# Side-chain swaps in an antibody Fv against a Massilia PepSY domain-containing protein

A loop lysine, held between two antibody glutamates and two tyrosines, marks the site where the starting Fv meets its target, a PepSY domain-containing protein from Massilia. All structures and effects on binding described here are computed, not measured.

Target: MIAGALIAVLSGAACANPVHMTLAKMTQTKRKAALGEAVTDAGIKCIGIKRAIYQGSDERDTALWSARCVDGRLFAVEIDSDAQGTTRVQRCKSRKRGASNCKFKGRF

Starting Fv: VH: EVQLVESGGGLVQPGRSLRLSCTASGFTFSIYYMDWVRQAPGKGLEWVAEINHLADDIHTEYAESVKGRFTISRDDSKSIVYLQMNSLRTEDTALYYCTREALKTESGSYYYIMDVWGKGTTVTVSS VL: DIQMTQSPSSVSASVGDRVTITCRASQSIDDDLNWYQQKPGKAPKLLIYKASTLQSGVPSRFSGSGSGTDFTLTISSLQPEDFASYFCQQDQDQPITFGGGTKVEME

The two are predicted to dock like this:
């Protein structure tokens, strides 16, 4: 009984998005490195991340991070709640007259 | 089931302090932005404050009317968000809601909604 | 700050009526507008986001339109459960701001 209750049901709640929770607990330096790897793993060369901001989560517990590369490009990094943290990276582009596909909290 | 339950409201004199608590259950509290929204009697809704869950990069924002007097904080281990209200004024009299801020994603565009609300806790500031 | 001006402040209507509520932003907010319904003594509930997209479980008699500064919520055939207050809320920039509300009352 005691062991069963401790199987980290609490860790299971923390594991609702385990990869995001790991990322959220990192220092900013390590977080930037991890997000840079996510961008690189998506086939996009980015030497380093200048700024990273957590943007929120959706109803499926998919987490959104914004990351600005040192070269000025801005990325949306979506991290799903599965155990592997399935990750999607989208480049954010400015469009004429404010038609941007990424509206983010905080300054970049 | 997803729930937010506010507590800590009451009657206080101007200039005094009060701390509101909001206990969350039924969802992964630690990955959501949380907000306070208030509604004065017979009036509309006024956003008060928001907070993210990042330990070393806390993002908080405040309405101008409460900036410097109110402080939002959270304890993710207890799934509680707090609103510390100092130097209370009569115009702070309201029903205070705790809300969850969630993201909607459509074709790479991102929108924010307040999708879960508590029932609120009443703060009355009067002499 | 972006001010949201909502009108009318109240409307009396009967079941079956078409009800239209407007919301105006002090500057362009593109389509970053949400609509909430609040029944007496209850917390607000999301109806529409992105100006015109219905939240899951919201009846199709509710619709939203507009972009830029002028927005409209329409209830095509008012039902007894629709007597409530309605609030618009901009999602373009901080601070988050709400309209003053529209109370829909039984005639």
């Amino acid at each position: 009984m005691i062991a069963g209750a401790l199987i980290a049901v609490l860790s299971g709640a923390a594991c609702a998005n385990p990869v995001h929770m790991t990322l959220a607990k990192m220092t900013q330096t390590k977080r930037k490195a991890a997000l840079g790897e996510a961008v690189t793993d998506a086939g996009i060369k980015c030497i380093g991340i200048k700024r990273a901001i957590y943007q929120g989560s959706d109803e499926r517990d998919t987490a959104l991070w914004s990351a600005r590369c040192v070269d000025g490009r801005l990325f949306a990094v979506e991290i799903d709640s599965d155990a592997q943290g399935t990750t999607r990276v989208q480049r954010c582009k400015s469009r004429k007259r404010g038609a941007s596909n990424c509206k983010f909290k905080g300054r970049f | 089931e997803v729930q937010l339950v506010e507590s800590g409201g009451g009657l206080v004199q101007p200039g005094r302090s009060l701390r509101l608590s909001c206990t969350a259950s039924g969802f992964t509290f630690s990955i959501y932005y949380m907000d306070w929204v208030r509604q004065a009697p017979g009036k509309g809704l006024e956003w008060v404050a928001e907070i993210n869950h990042l330990a070393d990069d806390i993002h908080t924002e405040y309405a101008e009317s409460v900036k410097g007097r109110f402080t939002i904080s959270r304890d993710d281990s207890k799934s509680i968000v707090y609103l510390q209200m100092n130097s209370l004024r009569t115009e702070d009299t309201a029903l205070y809601y705790c809300t969850r801020e969630a993201l909607k994603t459509e074709s790479g565009s991102y929108y924010y909604i307040m999708d879960v609300w508590g029932k609120g806790t009443t703060v009355t500031v009067s002499s | 700050d972006i001010q949201m001006t909502q009108s009318p402040s109240s409307v009396s209507a009967s079941v079956g009526d078409r009800v239209t509520i407007t919301c105006r932003a002090s500057q362009s907010i593109d389509d970053d507008l949400n609509w909430y319904q609040q029944k007496p003594g209850k917390a607000p509930k999301l109806l529409i986001y992105k100006a015109s997209t219905l939240q899951s479980g919201v009846p199709s008699r509710f619709s939203g339109s507009g972009s830029g500064t002028d927005f409209t919520l329409t209830i095509s055939s008012l039902q007894p459960e629709d007597f409530a207050s309605y609030f618009c809320q901009q999602d373009q920039d901080q601070p988050i701001t709400f309209g003053g509300g529209t109370k829909v009352e039984m005639e």

Numbering is sequential along each chain and follows no antibody scheme. Binder residues carry VH or VL; all others, including that lysine, Lys105, are the target's. The template is the best design so far.

(1) The first variant is VH Ile31Lys/Ser109Asn. VH Ile31, in CDR-H1, lies against His20, Met21, Ser57 and Asp61, while VH Ser109, in CDR-H3, grazes Asn101. The modelled interface improves, and both swaps enter the template. The lysine forms a salt bridge with Asp61, whereas the asparagine remains peripheral. Charge pairing is the likelier cause, although neither swap is tested alone.

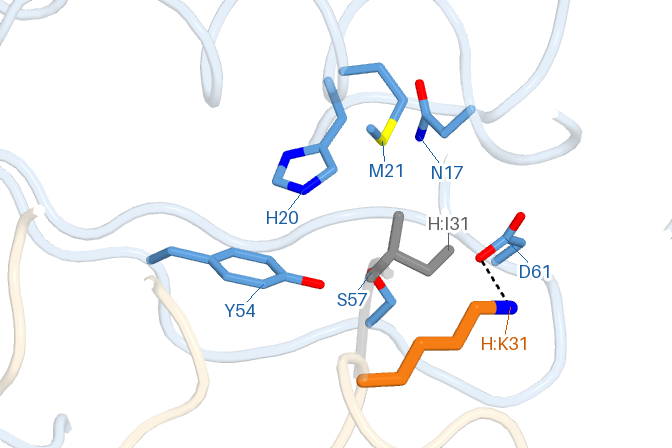
VH Ile31Lys beside His20, Met21, Ser57 and Asp61, with the old side chain gray, the new one orange and target residues blue. Only one of the repeated predictions is pictured each time, with dashes for its possible hydrogen bonds; the text follows the consensus of the predictions, so the two can differ.

(2) VH Tyr33Trp/Tyr110Arg replaces two tyrosines. VH Tyr33 hydrogen-bonds to the Tyr54 backbone and touches Gln55 and Lys105; VH Tyr110 covers Leu64, Ala76, Cys102 and Phe104 and hydrogen-bonds to Glu78 and Gln90. Predicted affinity is essentially unchanged, so the template stands. The tryptophan keeps the backbone bond and reaches Ile53. The arginine pairs with Glu78 but covers less nonpolar surface, so gains and losses may cancel.

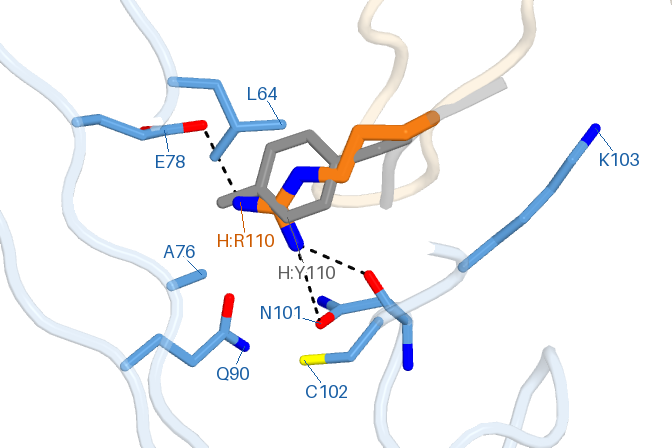
VH Tyr110Arg with Leu64, Ala76, Glu78 and Asn101.

(3) VH Tyr110Val/VL Gln92Leu alters the same CDR-H3 tyrosine and a CDR-L3 glutamine that skims Lys103. The modelled interface deteriorates sharply, and the pair is dropped. The complex cannot be placed reliably, leaving the new contacts unknown. Valine is plausibly too short to cover the Leu64 patch, though the leucine may share the blame.

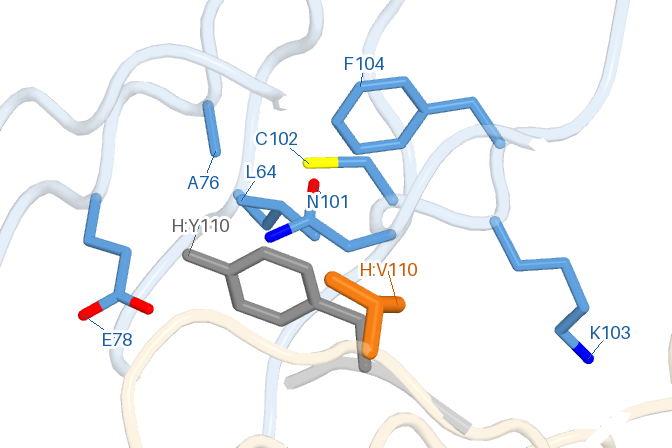
VH Tyr110Val with Leu64, Ala76, Glu78 and Phe104.

(4) VH Tyr33Asp/Asn109Phe changes the ring lying on Gln55 and Lys105 and the asparagine bordering Asn101. This variant is expected to reduce affinity and is not kept. The aspartate scarcely reaches Lys105, and the phenylalanine settles on Arg95 and Asn101. The Fv shifts, with VH Tyr110 losing Gln90 and Phe104. Lost aromatic packing at VH 33 is one possible cause.

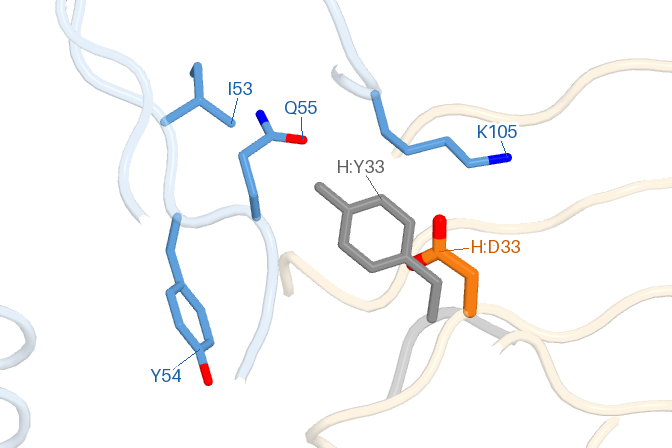
VH Tyr33Asp with Tyr54, Gln55 and Lys105.

(5) VH Tyr33Trp now alone replaces the tyrosine contacting Tyr54, Gln55 and Lys105. It is expected to enhance affinity and joins the template. The indole retains the Tyr54 backbone bond and rests on Lys105, while VH Asp57 gains a salt bridge with Arg51. A broader ring may cover the lysine's aliphatic stem better. The result also suggests that VH Tyr110Arg offset this benefit in variant 2.

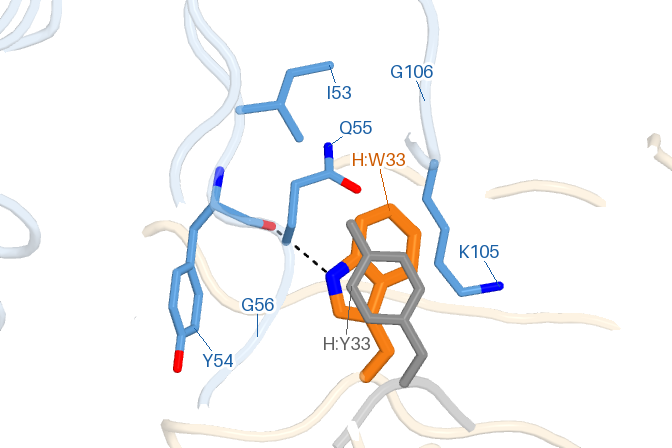
VH Tyr33Trp with Tyr54, Gln55, Lys105 and Gly106.

(6) In VH Asp57Phe/Ala102Lys, the outgoing CDR-H2 aspartate touches Gln28 and pairs with Arg51; the CDR-H3 alanine has no stable partner. A large loss of affinity is predicted, and both swaps are discarded. The phenylalanine lies on Ile53 and Tyr54, and the lysine only brushes Glu59. VH Trp33, VH Leu54 and VH His59 each lose a contact, suggesting that added bulk disturbs its surroundings.

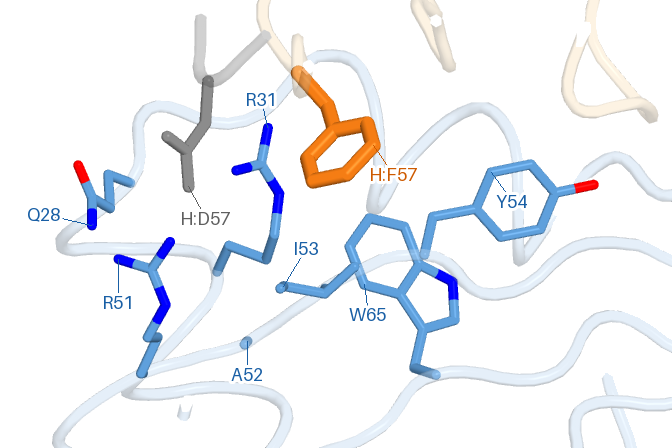
VH Asp57Phe with Gln28, Arg51, Ile53 and Tyr54.

(7) VH Asp57Phe/Glu101Leu replaces acids paired with Arg51 and Lys105, respectively. The modelled interface deteriorates, leaving the template as it was. The phenylalanine meets Ile53, and the leucine hardly touches Lys105. The hydrogen bonds from VH Trp33 to Tyr54 and VH His59 to Arg51 disappear again, which points tentatively to the shared phenylalanine.

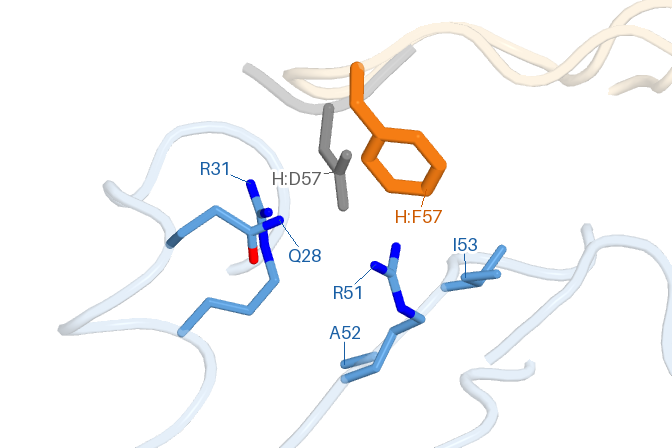
VH Asp57Phe with Gln28, Arg31, Arg51 and Ile53.

(8) VL Asp91Glu/Gln92Tyr changes adjacent CDR-L3 residues, one salt-bridged to Lys105 and the other at the edge of Lys103. The modelled interface holds level, and neither swap is retained. Glutamate preserves the bridge, presumably because the charge is conserved. The tyrosine leans on Lys103 without evident net benefit.

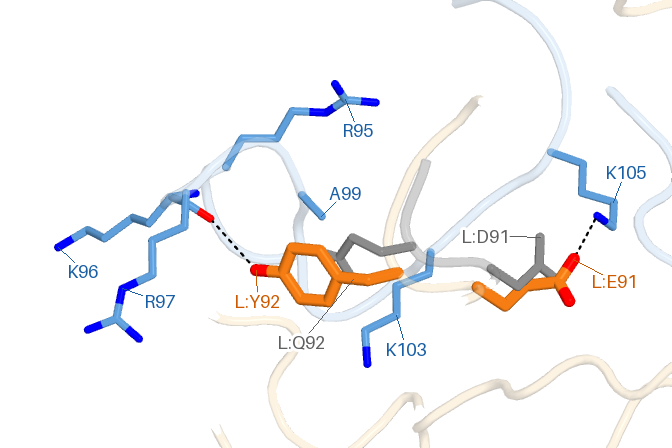
VL Asp91Glu/Gln92Tyr with Arg97, Lys103 and Lys105.

(9) VH Glu101Leu by itself removes a CDR-H3 salt bridge to Lys105. Little change in affinity is expected, and the template keeps its glutamate. Leucine packs against the lysine, whose other acidic partners may make this bridge dispensable. VH Asp57Phe therefore looks responsible for the loss in variant 7.

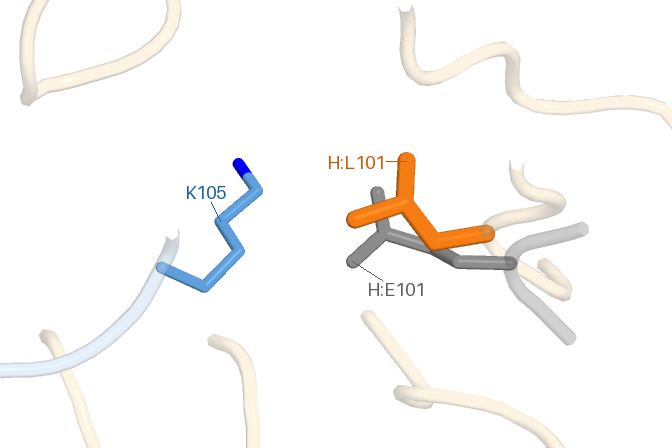
VH Glu101Leu with Lys105.

(10) VH Met114Thr/VL Gln92Tyr replaces a CDR-H3 methionine lacking persistent target contact and the glutamine near Lys103. Together the swaps improve the modelled interface, and both are carried forward. The threonine also lacks a steady partner, and the tyrosine only grazes Lys96, Arg97 and Lys103. Elsewhere, VH Thr105 hydrogen-bonds to Arg60 and the VH Gly108 backbone to Asn101, while VH Glu101 trades its salt bridge for packing and VH Trp33 loses its Tyr54 bond. Direct contacts do not explain the gain; CDR-H3 may settle differently.

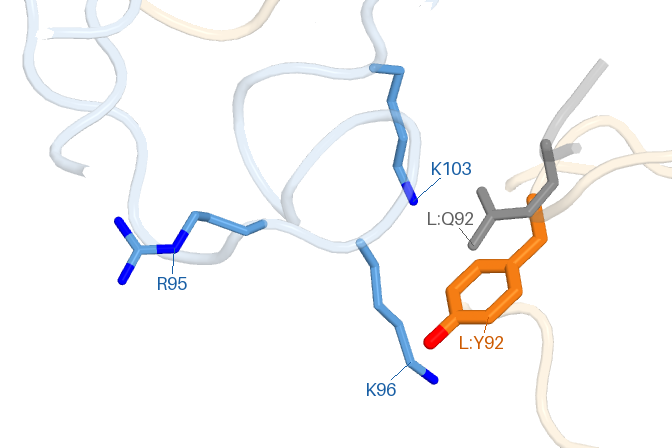
VL Gln92Tyr with Arg95, Lys96 and Lys103.

(11) VH Asn52Gly/Tyr110Phe removes a CDR-H2 amide bonded to the Tyr54 backbone and a hydroxyl directed at Glu78. Reduced affinity is predicted, so the variant is set aside. Glycine makes no lasting contact. Phenylalanine still covers Leu64 and Cys102 but lacks the Glu78 bond and the backbone bonds to Asn101 and Lys103. Lost hydrogen bonding at either position could account for the decline.

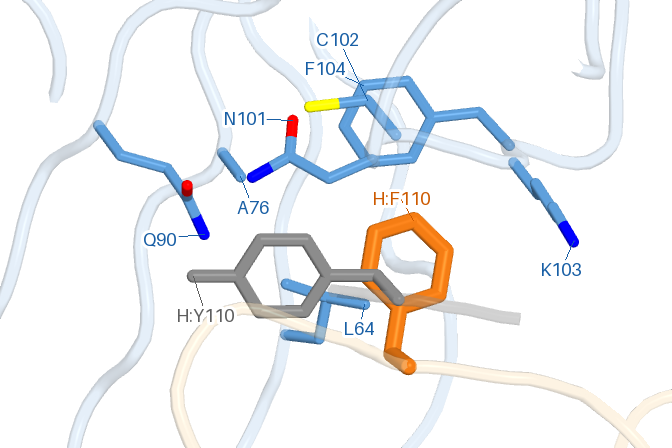
VH Tyr110Phe with Leu64, Cys102, Lys103 and Phe104.

(12) VH Tyr112Arg replaces a CDR-H3 tyrosine that hydrogen-bonds to the side chain and backbone of Gln55 and flanks Lys105. The modelled interface deteriorates greatly, and the tyrosine stays. Arginine reproduces those contacts, so they offer no explanation. A flexible cation beside Lys105 may be a poor substitute for a rigid, neutral ring.

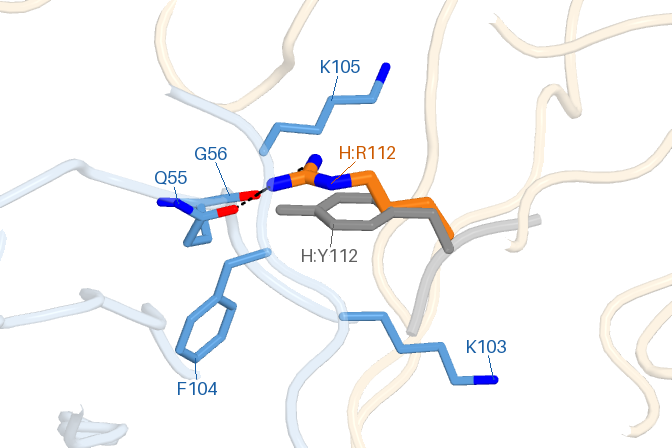
VH Tyr112Arg with Gln55, Phe104 and Lys105.

(13) VH Asp57Ser shortens an aspartate that by now only skirts Gln28, Arg31, Ala52 and Ile53. Expected affinity stays about the same, as does the template. Serine just reaches Gln28. Its tolerance suggests that the earlier difficulty with phenylalanine owed more to bulk than to lost charge.

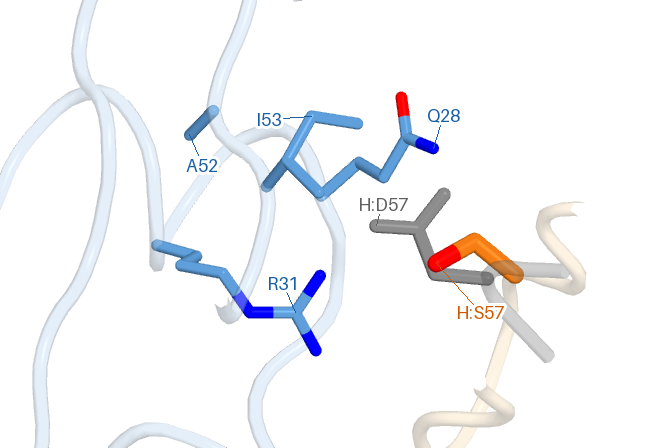
VH Asp57Ser with Gln28, Arg31, Ala52 and Ile53.

(14) VH Gly108Asn adds a side chain where the CDR-H3 backbone bonds to Asn101. The swap is expected to reduce affinity and is left out. That bond survives and contacts appear elsewhere, so the contacts leave the loss unexplained. The loop may need glycine's conformational freedom.

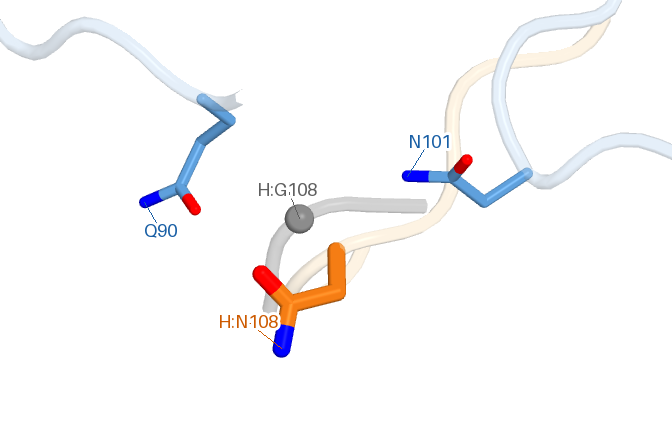
VH Gly108Asn with Gln90 and Asn101.

(15) VH His59Arg replaces a CDR-H2 histidine that hydrogen-bonds to Arg51 and rests on Ile53. The modelled interface improves, and the swap is adopted. Arginine keeps the Ile53 contact but sits near the like-charged Arg51, which would ordinarily be unfavorable. The benefit may be indirect, since framework residue VH Glu61 now meets Gly106 and VH Tyr112 meets Phe104.

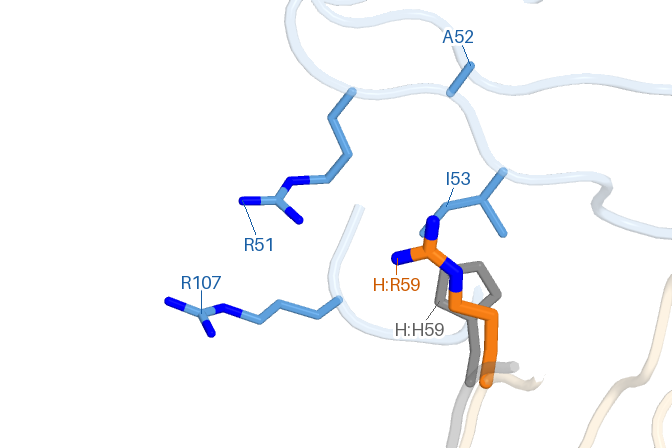
VH His59Arg with Arg51, Ile53 and Arg107.

The best design overall is variant 15, carrying VH Ile31Lys/Tyr33Trp/His59Arg/Ser109Asn/Met114Thr and VL Gln92Tyr. Its interface is modelled with confidence and is greatly improved over the start.

Final Fv: VH: EVQLVESGGGLVQPGRSLRLSCTASGFTFSKYWMDWVRQAPGKGLEWVAEINHLADDIRTEYAESVKGRFTISRDDSKSIVYLQMNSLRTEDTALYYCTREALKTESGNYYYITDVWGKGTTVTVSS VL: DIQMTQSPSSVSASVGDRVTITCRASQSIDDDLNWYQQKPGKAPKLLIYKASTLQSGVPSRFSGSGSGTDFTLTISSLQPEDFASYFCQQDYDQPITFGGGTKVEME

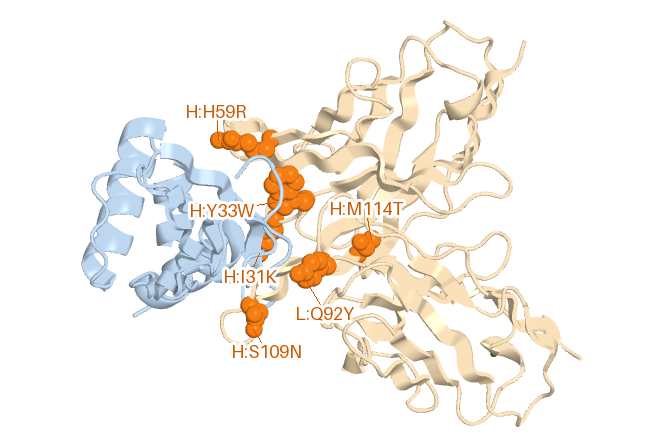
The final complex, with the target pale blue, the binder pale orange and side chains that differ from the start as orange spheres.

Against this target, the predictions favor aromatic side chains at three positions. Tryptophan at VH 33 and tyrosine at VH 112 lie against Lys105 and hydrogen-bond to Gln55, while tyrosine at VH 110 covers Leu64 and Ala76 and bonds to Glu78. Leucines at VH 54 and VH 103, never varied, add nonpolar packing.

Complementary charges surround these contacts in the model: VH Asp35 and VH Glu50 pair with Lys105, VL Asp32 with Lys103, VL Asp91 with Arg97, and VH Lys31 with Asp61. The acids at VH 57 and VH 101 appear individually dispensable. The predictions also prefer arginine to histidine at VH 59 and glycine to asparagine at VH 108. They disfavor arginine at VH 112 and, on the less certain evidence of paired swaps, a bulky ring at VH 57, small replacements at VH 33 or VH 110, and removing the hydrogen-bonding groups of VH Asn52 and VH Tyr110 together.